# A minibinder against an NADPH-dependent F420 reductase

The starting design was a 67-residue minibinder with two helices and a short strand, modeled with its first helix lying across the NADPH-dependent F420 reductase of Streptomyces. All structures and effects on binding described here were computed, and none was tested by experiment.

Target sequence: GPPPLAPLLAYGGPAPRGPPPAAPAAQAELSVLMVPYASVRGLLPPAAVQDKVLVDATNAFSGGGKPADLGGRASSELVAEWYPGARVVKSLNTMHFETLAVAGGTPRKKSKGSTAEGERLAHFTAGDDDKAKEIVAGIIADLGFAPVDTGSLHSGGILQQPGGPLFNRPLTEAQALAWISH

Starting binder sequence: SREERIRHLHQALVMITRLEELADKIAQDGKFDTPEGRAELARLHKDLMDFLAAHPDPDDKFVVARA

Structure prediction before any mutation:
């Protein structure tokens, strides 16, 4: 198969101390941004993610932990502007780590009478590239969560980002689909 | 095995998400930017790096993050 993704690097301070992590991203089939939102611009050369899936798992906050004022834009739309050749998917951003730790992690064989798949908590995908969203949905399912598509990068991103109704709100797949469909 | 790899990826995601949440708090709120908060961040960072080194996954196609 293709070369493995580089391992996830631990978080550092705001200033880089060495070359950017372009080489691991350039070798990967997809990259996941798990850095402070303020650090995303300039993090990678755009060529490193050209034509690749870029998962935006960041959360745009202002001071005091409040949602950033983006003038009606989705934070991931700015990520797409900074990385214009990337296939951006907003995902993996809505779940607090303690909830994440007790949910997912073990795929279950479906059995009659079991609600294991119906009880899985949702992770969402927002984006304008349907095939990129399908790839991310597969990863979500592999991690033991239910993938739920929220639509475009703009409208879905607004639902998922801080200040949106899906942020930090654990929902099963059924609950999420019911909410989204009204 | 595939099940073992999925467990390791899930655990890595939990550890990274925890690290990111603390880093965001420190960046956004000065009362968390203390020697204790920064020491906790360093500890979580070390724990993550130790975990990844102990559980390499050459077949994993999907996660890249930046320190």
């Amino acid at each position: 198969g293709p070369p493995p993704l580089a391992p996830l690097l631990a978080y550092g301070g705001p200033a880089p101390r060495g070359p950017p992590p372009a080489a691991p991203a350039a070798q990967a089939e997809l990259s996941v941004l798990m850095v402070p939102y303020a650090s995303v611009r300039g993090l990678l050369p755009p060529a490193a993610v050209q034509d690749k899936v870029l998962v935006d798992a960041t959360n745009a906050f202002s001071g005091g932990g409040k949602p950033a004022d983006l003038g009606g834009r989705a934070s991931s739309e700015l990520v797409a502007e900074w990385y214009p050749g990337a296939r951006v998917v907003k995902s993996l951003n809505t779940m607090h780590f303690e909830t994440l730790a007790v949910a997912g992690g073990t795929p279950r064989k479906k059995s009659k009478g079991s609600t294991a798949e119906g009880e899985r908590l949702a992770h969402f995908t927002a984006g304008d590239d349907d095939k990129a969203k399908e790839i991310v949905a597969g990863i979500i399912a592999d991690l033991g969560f239910a993938p739920v598509d929220t639509g475009s990068l703009h409208s879905g991103g607004i639902l998922q980002q801080p200040g949106g109704p899906l942020f930090n709100r654990p929902l099963t797949e059924a609950q999420a689909l019911a909410w989204i469909s009204h | 095995s595939r099940e073992e790899r999925i467990r390791h990826l899930h655990q890595a995601l939990v550890m990274i998400t925890r690290l990111e949440e603390l880093a965001d708090k420190i960046a956004q709120d000065g009362k968390f930017d203390t020697p204790e908060g920064r020491a906790e961040l360093a500890r979580l960072h070390k724990d993550l790096m130790d975990f990844l080194a102990a559980h390499p996954d050459p077949d994993d196609k999907f996660v890249v993050a930046r320190a």

Along the binder's first helix, Leu13, Val14, Ile16 and Thr17 covered a nonpolar surface formed by target Met34, Phe97, Leu100 and Ala101. Polar contacts flanked them: binder Arg2 formed a salt bridge with target Asp142, binder His10 hydrogen-bonded to the target backbone, and binder Glu21 bonded to target His96. The second helix met the target's N-terminal segment, while the strand reached target Glu29 and Leu30.

## The nonpolar contacts

In step 1, replacing methionine 49 with tyrosine and phenylalanine 62 with leucine was predicted to be neutral. Binder Met49, on the second helix, had only grazed the target, whereas tyrosine rested against target Pro16. On the strand, leucine lost the phenylalanine's contacts with target Leu30 and Ile139. Gain and loss may have offset each other, and the starting design remained the current lead.

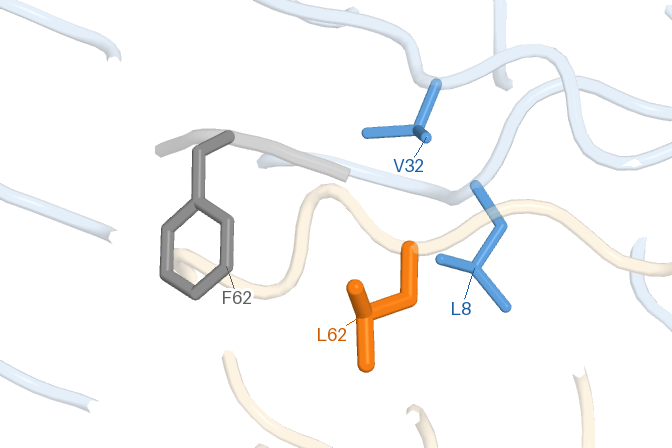
Phenylalanine 62 to leucine near target Leu8 and Val32, with the old binder overlaid on the new pose (old side chain gray, new orange, target residues blue). In every panel, a dashed line is a polar contact in that particular model; some don't hold up in repeat predictions, and the text doesn't count them.

Step 2, valine 14 to alanine, scored far below the current lead. The valine had nestled against target Leu100 and Ala101, and with alanine the binder could not be placed reliably. A lone methyl group was probably too small to cover this hydrophobic patch.

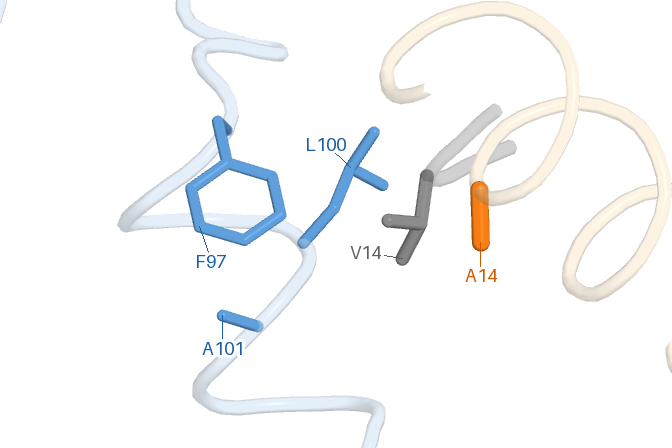
Valine 14 to alanine, with target Phe97, Leu100 and Ala101.

Step 3 changed leucine 19 to histidine and proline 58 to phenylalanine, with no clear predicted effect. Binder Leu19 had leaned on target Tyr11, but histidine merely brushed target Leu8 in a shifted pose. Loop position 58 made no lasting contact in either form. Neither replacement was kept.

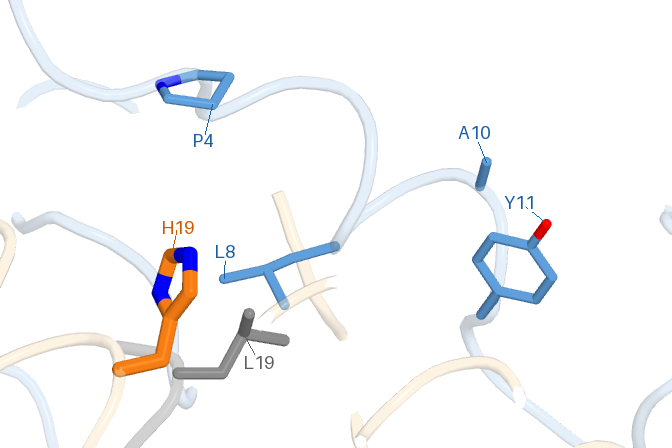
Leucine 19 to histidine, with target Leu8, Ala10 and Tyr11.

## Hydrogen bonds to the target backbone

Step 4, glutamate 20 to glutamine, was predicted to be beneficial and gave a new lead. Both side chains lay against target Met34, but the hydrogen bond moved from the backbone of target Val35 to that of Ala57. Binder Val64 and Ala65 also picked up contacts with target Leu9. A plausible explanation was that a negative charge was costly beside a methionine and backbone carbonyls, to which an amide can donate hydrogen bonds.

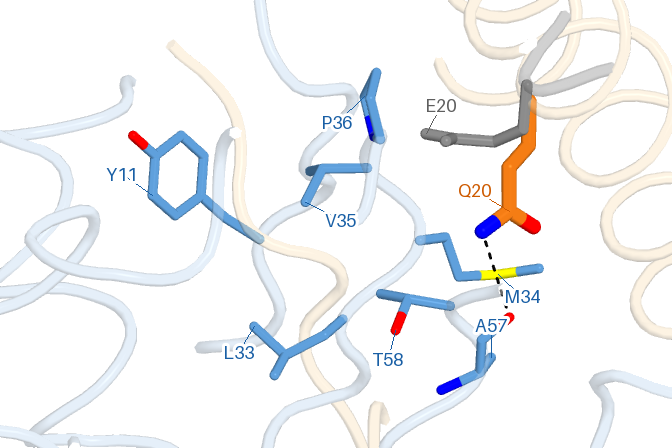
Glutamate 20 to glutamine, with target Met34, Val35 and Ala57.

Step 5 combined histidine 10 to lysine with glutamine 28 to threonine and underperformed by a wide margin in silico. Lysine still bonded to the backbone of target Leu100 and Ala103, but lacked the histidine's packing against target Ala101, Gly105 and Phe145. Threonine kept the contact with target Phe61 and added a backbone bond to target Gly64, and the pose moved. A flexible cation may have substituted poorly for the flat ring, although neither replacement was tested alone.

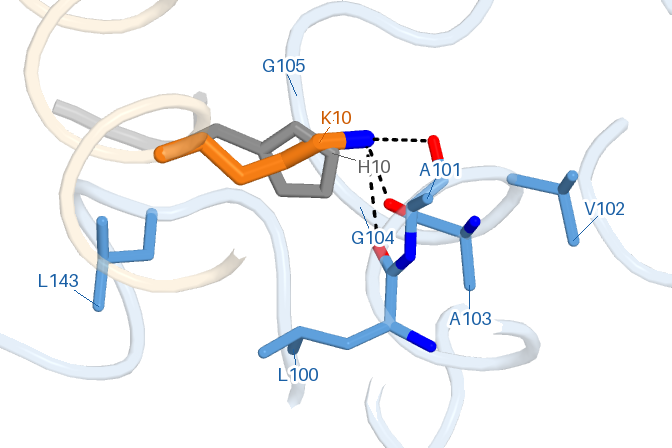
Histidine 10 to lysine, with target Leu100, Ala101, Ala103 and Leu143.

In step 6, glutamine 28 to threonine came with aspartate 60 to isoleucine, and the design was expected to be a much stronger binder. Binder Thr28 again touched target Phe61 and bonded to Gly64. On the strand, binder Asp60 had hardly reached the target, whereas isoleucine formed a backbone bond with target Gly12 and settled against target Leu30 and Ile139, suitable partners for a hydrocarbon side chain. The pose shifted, and the contacts with target Leu9 disappeared. Both replacements joined Gln20 in the current lead, and the contrast suggested that lysine had been the liability in step 5.

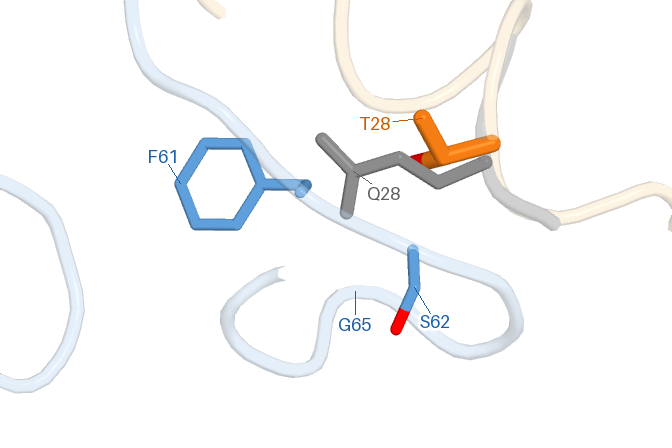
Glutamine 28 to threonine, with target Phe61, Ser62 and Gly65.

## Around target Leu143 and Phe61

Step 7, leucine 9 to methionine, scored level with the current lead and was not retained. The longer side chain reached from the first helix to target Leu143, which leucine had only skimmed, while binder Leu52 lost touch with target Tyr11.

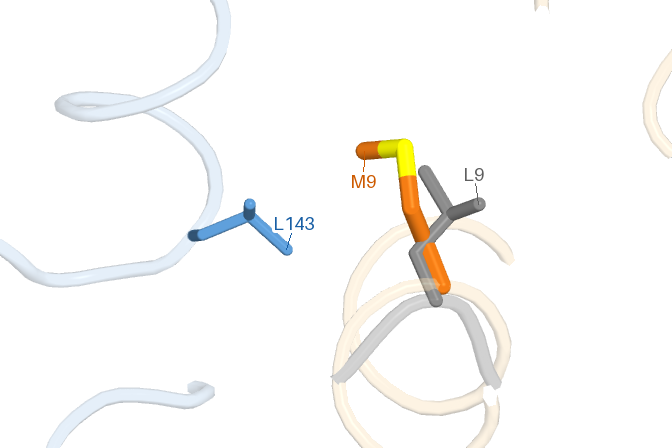
Leucine 9 to methionine, beside target Leu143.

Step 8 paired leucine 9 to lysine with isoleucine 60 to leucine and was predicted to be deleterious. Lysine also reached target Leu143, but brought a charge toward a nonpolar residue. Binder Leu60 kept the backbone bond to target Gly12 without packing against Leu30 or Ile139, and its binder neighbors Asp59 and Lys61 lost contacts too. Either the charge or the altered branching could have been responsible.

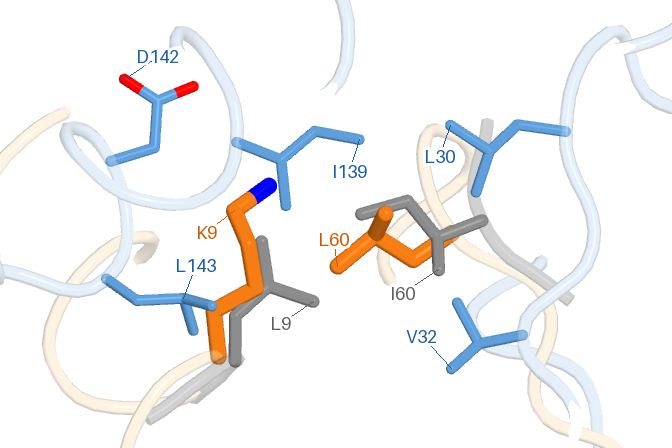
Isoleucine 60 to leucine and leucine 9 to lysine, with target Leu30, Ile139 and Leu143.

With aspartate 24 to asparagine and arginine 38 to lysine, step 9 scored below the current lead. Binder position 24 stayed against target Phe61, but lysine did not reproduce the arginine's hydrogen bond from the second helix to the backbone of target Pro3. Contacts with target Leu5, Tyr11 and Gly64 also lapsed. These losses may have added up, conservative though both replacements were.

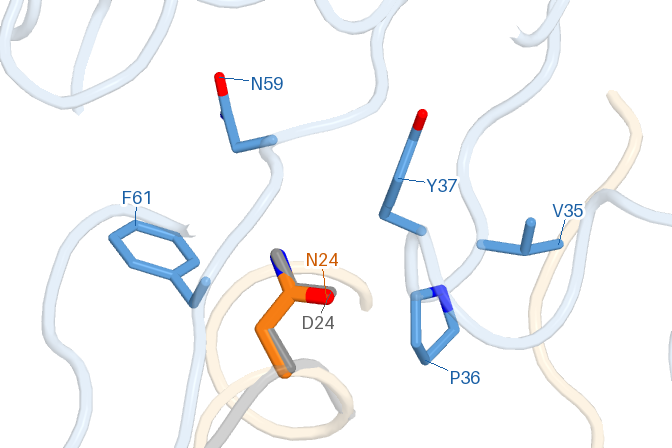
Aspartate 24 to asparagine, with target Pro36, Asn59 and Phe61.

## The start of the helix and the strand

Step 10, arginine 2 to tyrosine with alanine 65 to methionine, was predicted to be neutral. Tyrosine exchanged the salt bridge to target Asp142 for a hydrogen bond and packing with the same residue. Methionine lay against target Leu5, Ala6, Pro7, Val35 and Pro36, where alanine had made only glancing contact. The broader footprint brought no net advantage, and the pair was left behind.

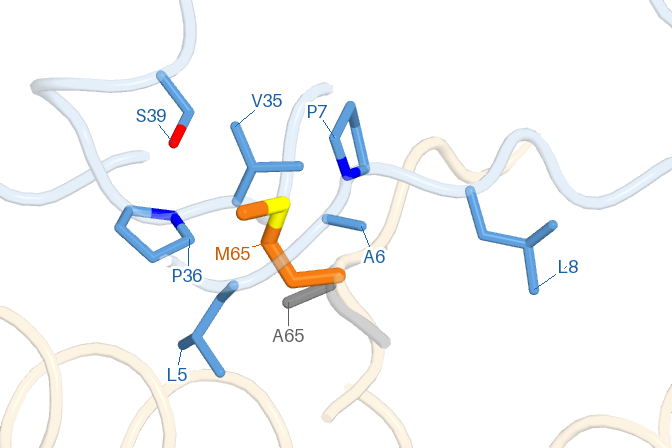
Alanine 65 to methionine, with target Leu5, Pro7, Val35 and Pro36.

Changing aspartate 59 to glycine in step 11 made little difference in silico, so the current lead stood. This loop residue lost its backbone bond to target Leu30, while binder Phe62 gained contact with target Met34, perhaps in compensation.

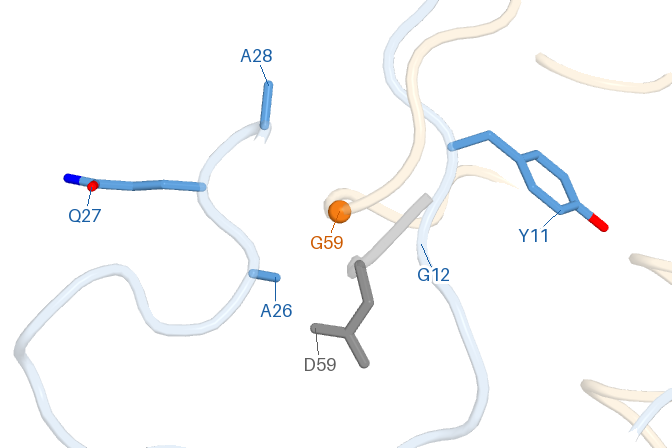
Aspartate 59 to glycine, with target Gly12, Gln27 and Ala28.

Step 12 changed arginine 2 to alanine and phenylalanine 62 to glutamine, and the result was expected to be a weaker binder. Alanine gave up the salt bridge to target Asp142. Binder Phe62 had rested on target Val32 in the current lead, whereas glutamine, in a shifted pose, touched target Pro24 and made a backbone bond with target Ala10. Losing the charge pair, the hydrophobic contact or both could have explained the decline.

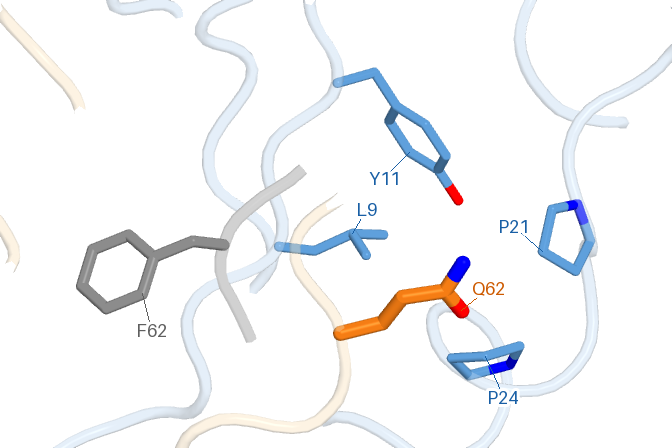
Phenylalanine 62 to glutamine near target Tyr11, Pro21 and Pro24, with the old binder overlaid on the new pose.

Step 13, aspartate 57 to threonine with valine 63 to tryptophan, outperformed the current lead in silico. Threonine lost the loop's backbone bond to target Gly12. Tryptophan preserved the valine's backbone pairing with target Val32 and Met34 and its packing against target Leu33 and Leu43, then added contact with target Leu44 and a hydrogen bond to Ser31. An indole offers both a broad nonpolar face and a hydrogen-bond donor, which may have suited this site, though its contribution was not isolated. Both replacements were carried forward.

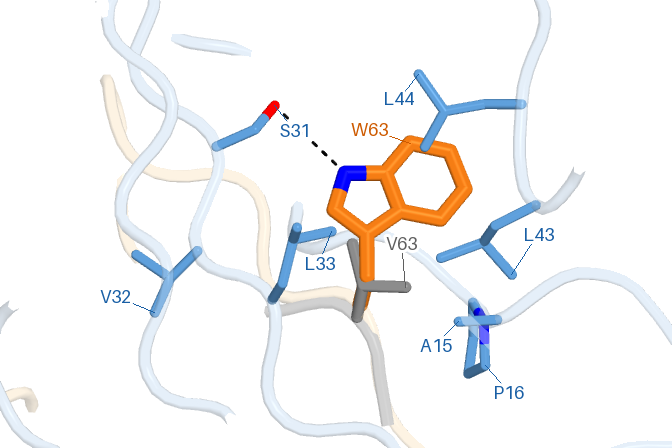
Valine 63 to tryptophan, with target Ser31, Leu33, Leu43 and Leu44.

## The helix face and the strand pairing

In step 14, arginine 18 to glutamine scored about the same as the current lead and was not adopted. Both side chains lay against target Phe97, suggesting that this contact did not need a positive charge.

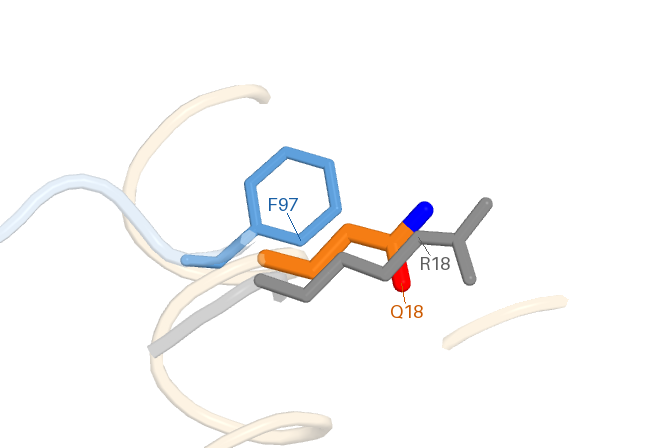
Arginine 18 to glutamine, beside target Phe97.

Step 15, arginine 2 to asparagine with phenylalanine 62 to leucine, was predicted to be deleterious. Leucine maintained the contact with target Val32, but asparagine no longer engaged target Asp142, and the pose moved. Together with steps 10 and 12, this suggested that reaching the aspartate mattered, although every replacement at binder position 2 came with a second change.

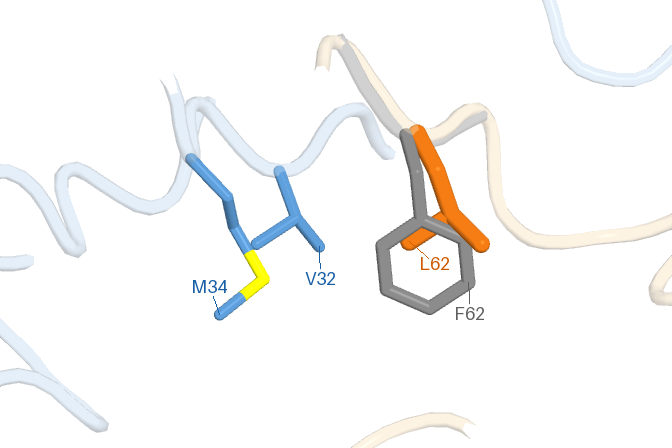
Phenylalanine 62 to leucine, with target Val32 and Met34.

Glutamine 20 to lysine and aspartate 59 to glycine, combined in step 16, were predicted to be neutral and were not kept. Like glutamine, lysine touched target Met34 and bonded to the backbone of Ala57, and glycine this time retained the backbone bond to target Leu30. This fitted the idea that binder position 20 favored a hydrogen-bond donor without negative charge.

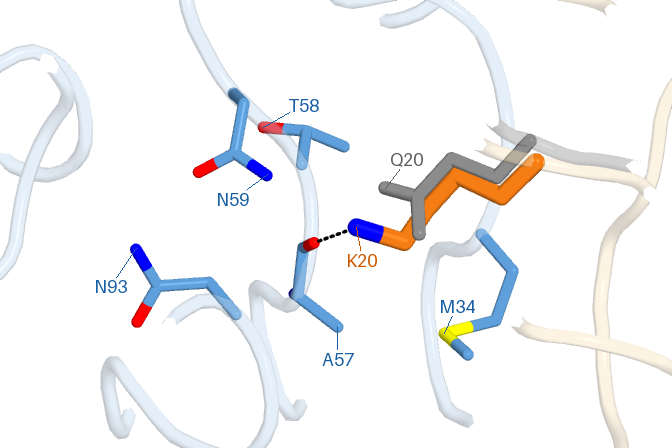
Glutamine 20 to lysine, with target Met34, Ala57 and Thr58.

Step 17, isoleucine 16 to phenylalanine with threonine 28 to methionine, underperformed in silico. Phenylalanine stayed on target Met34, but binder Leu13 lost its contact there. Methionine touched target Phe61 and Gly65 without the threonine's backbone bond to Gly64, and binder Asp24 parted from target Phe61. Either larger side chain may have displaced a neighbor.

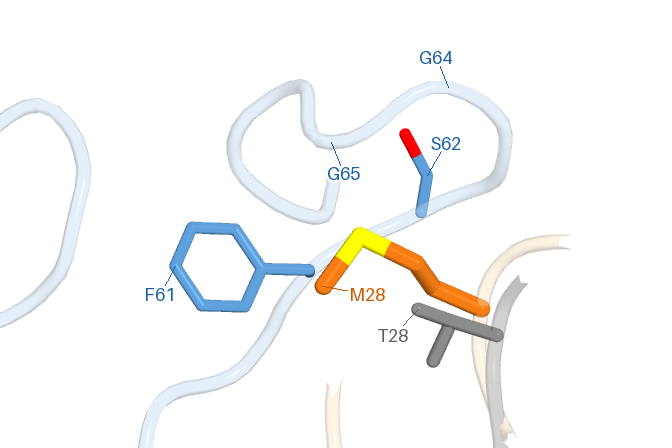
Threonine 28 to methionine, with target Phe61, Gly64 and Gly65.

Step 18, tryptophan 63 to isoleucine, scored on a par with the current lead, which stayed in place. Isoleucine kept the backbone pairing and the packing against target Leu33 and Leu44, but lost target Ser31 and Leu43. The bond to the serine therefore seemed dispensable. Tryptophan and isoleucine both reached target Leu44, which valine had not.

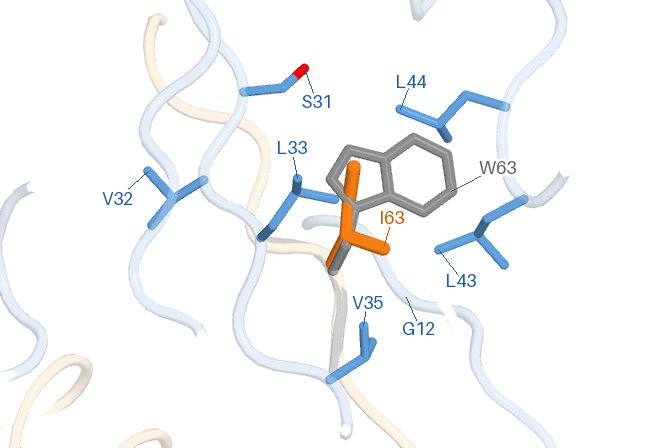
Tryptophan 63 to isoleucine, with target Ser31, Leu33, Leu43 and Leu44.

## The interface as a whole

The best design overall came from step 13 and was expected to be a far stronger binder than the start, from which it differed by Gln20, Thr28, Thr57, Ile60 and Trp63. Its interface was modeled with confidence.

Final binder sequence: SREERIRHLHQALVMITRLQELADKIATDGKFDTPEGRAELARLHKDLMDFLAAHPTPDIKFWVARA

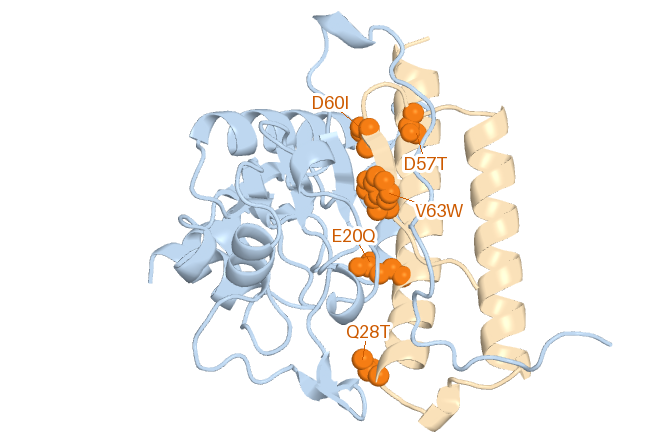
The whole final complex, with the target pale blue, the binder pale orange and the side chains that differ from the start as orange spheres.

The predictions favored a helix covering target Phe97, Leu100 and Ala101, joined to a strand paired with the target backbone from Leu30 to Met34. On the binder's helix, they preferred valine to alanine at 14 and a donor such as glutamine or lysine to glutamate at 20. Paired replacements gave more tentative support to histidine at 10, threonine at 28 and a side chain at 2 able to bond with target Asp142. On the binder's strand, they pointed to hydrophobic residues: isoleucine at 60, a nonpolar group at 62, and tryptophan or isoleucine at 63.

The clearest changes to avoid, by these predictions, were shrinking position 14 and placing an acid at 20. Lysine at 9, 10 or 38, asparagine at 24, leucine at 60, and phenylalanine at 16 with methionine at 28 also appeared in lower-scoring pairs. Extra contact from methionine at 9 or 65, or from tyrosine at 49, came with no predicted gain.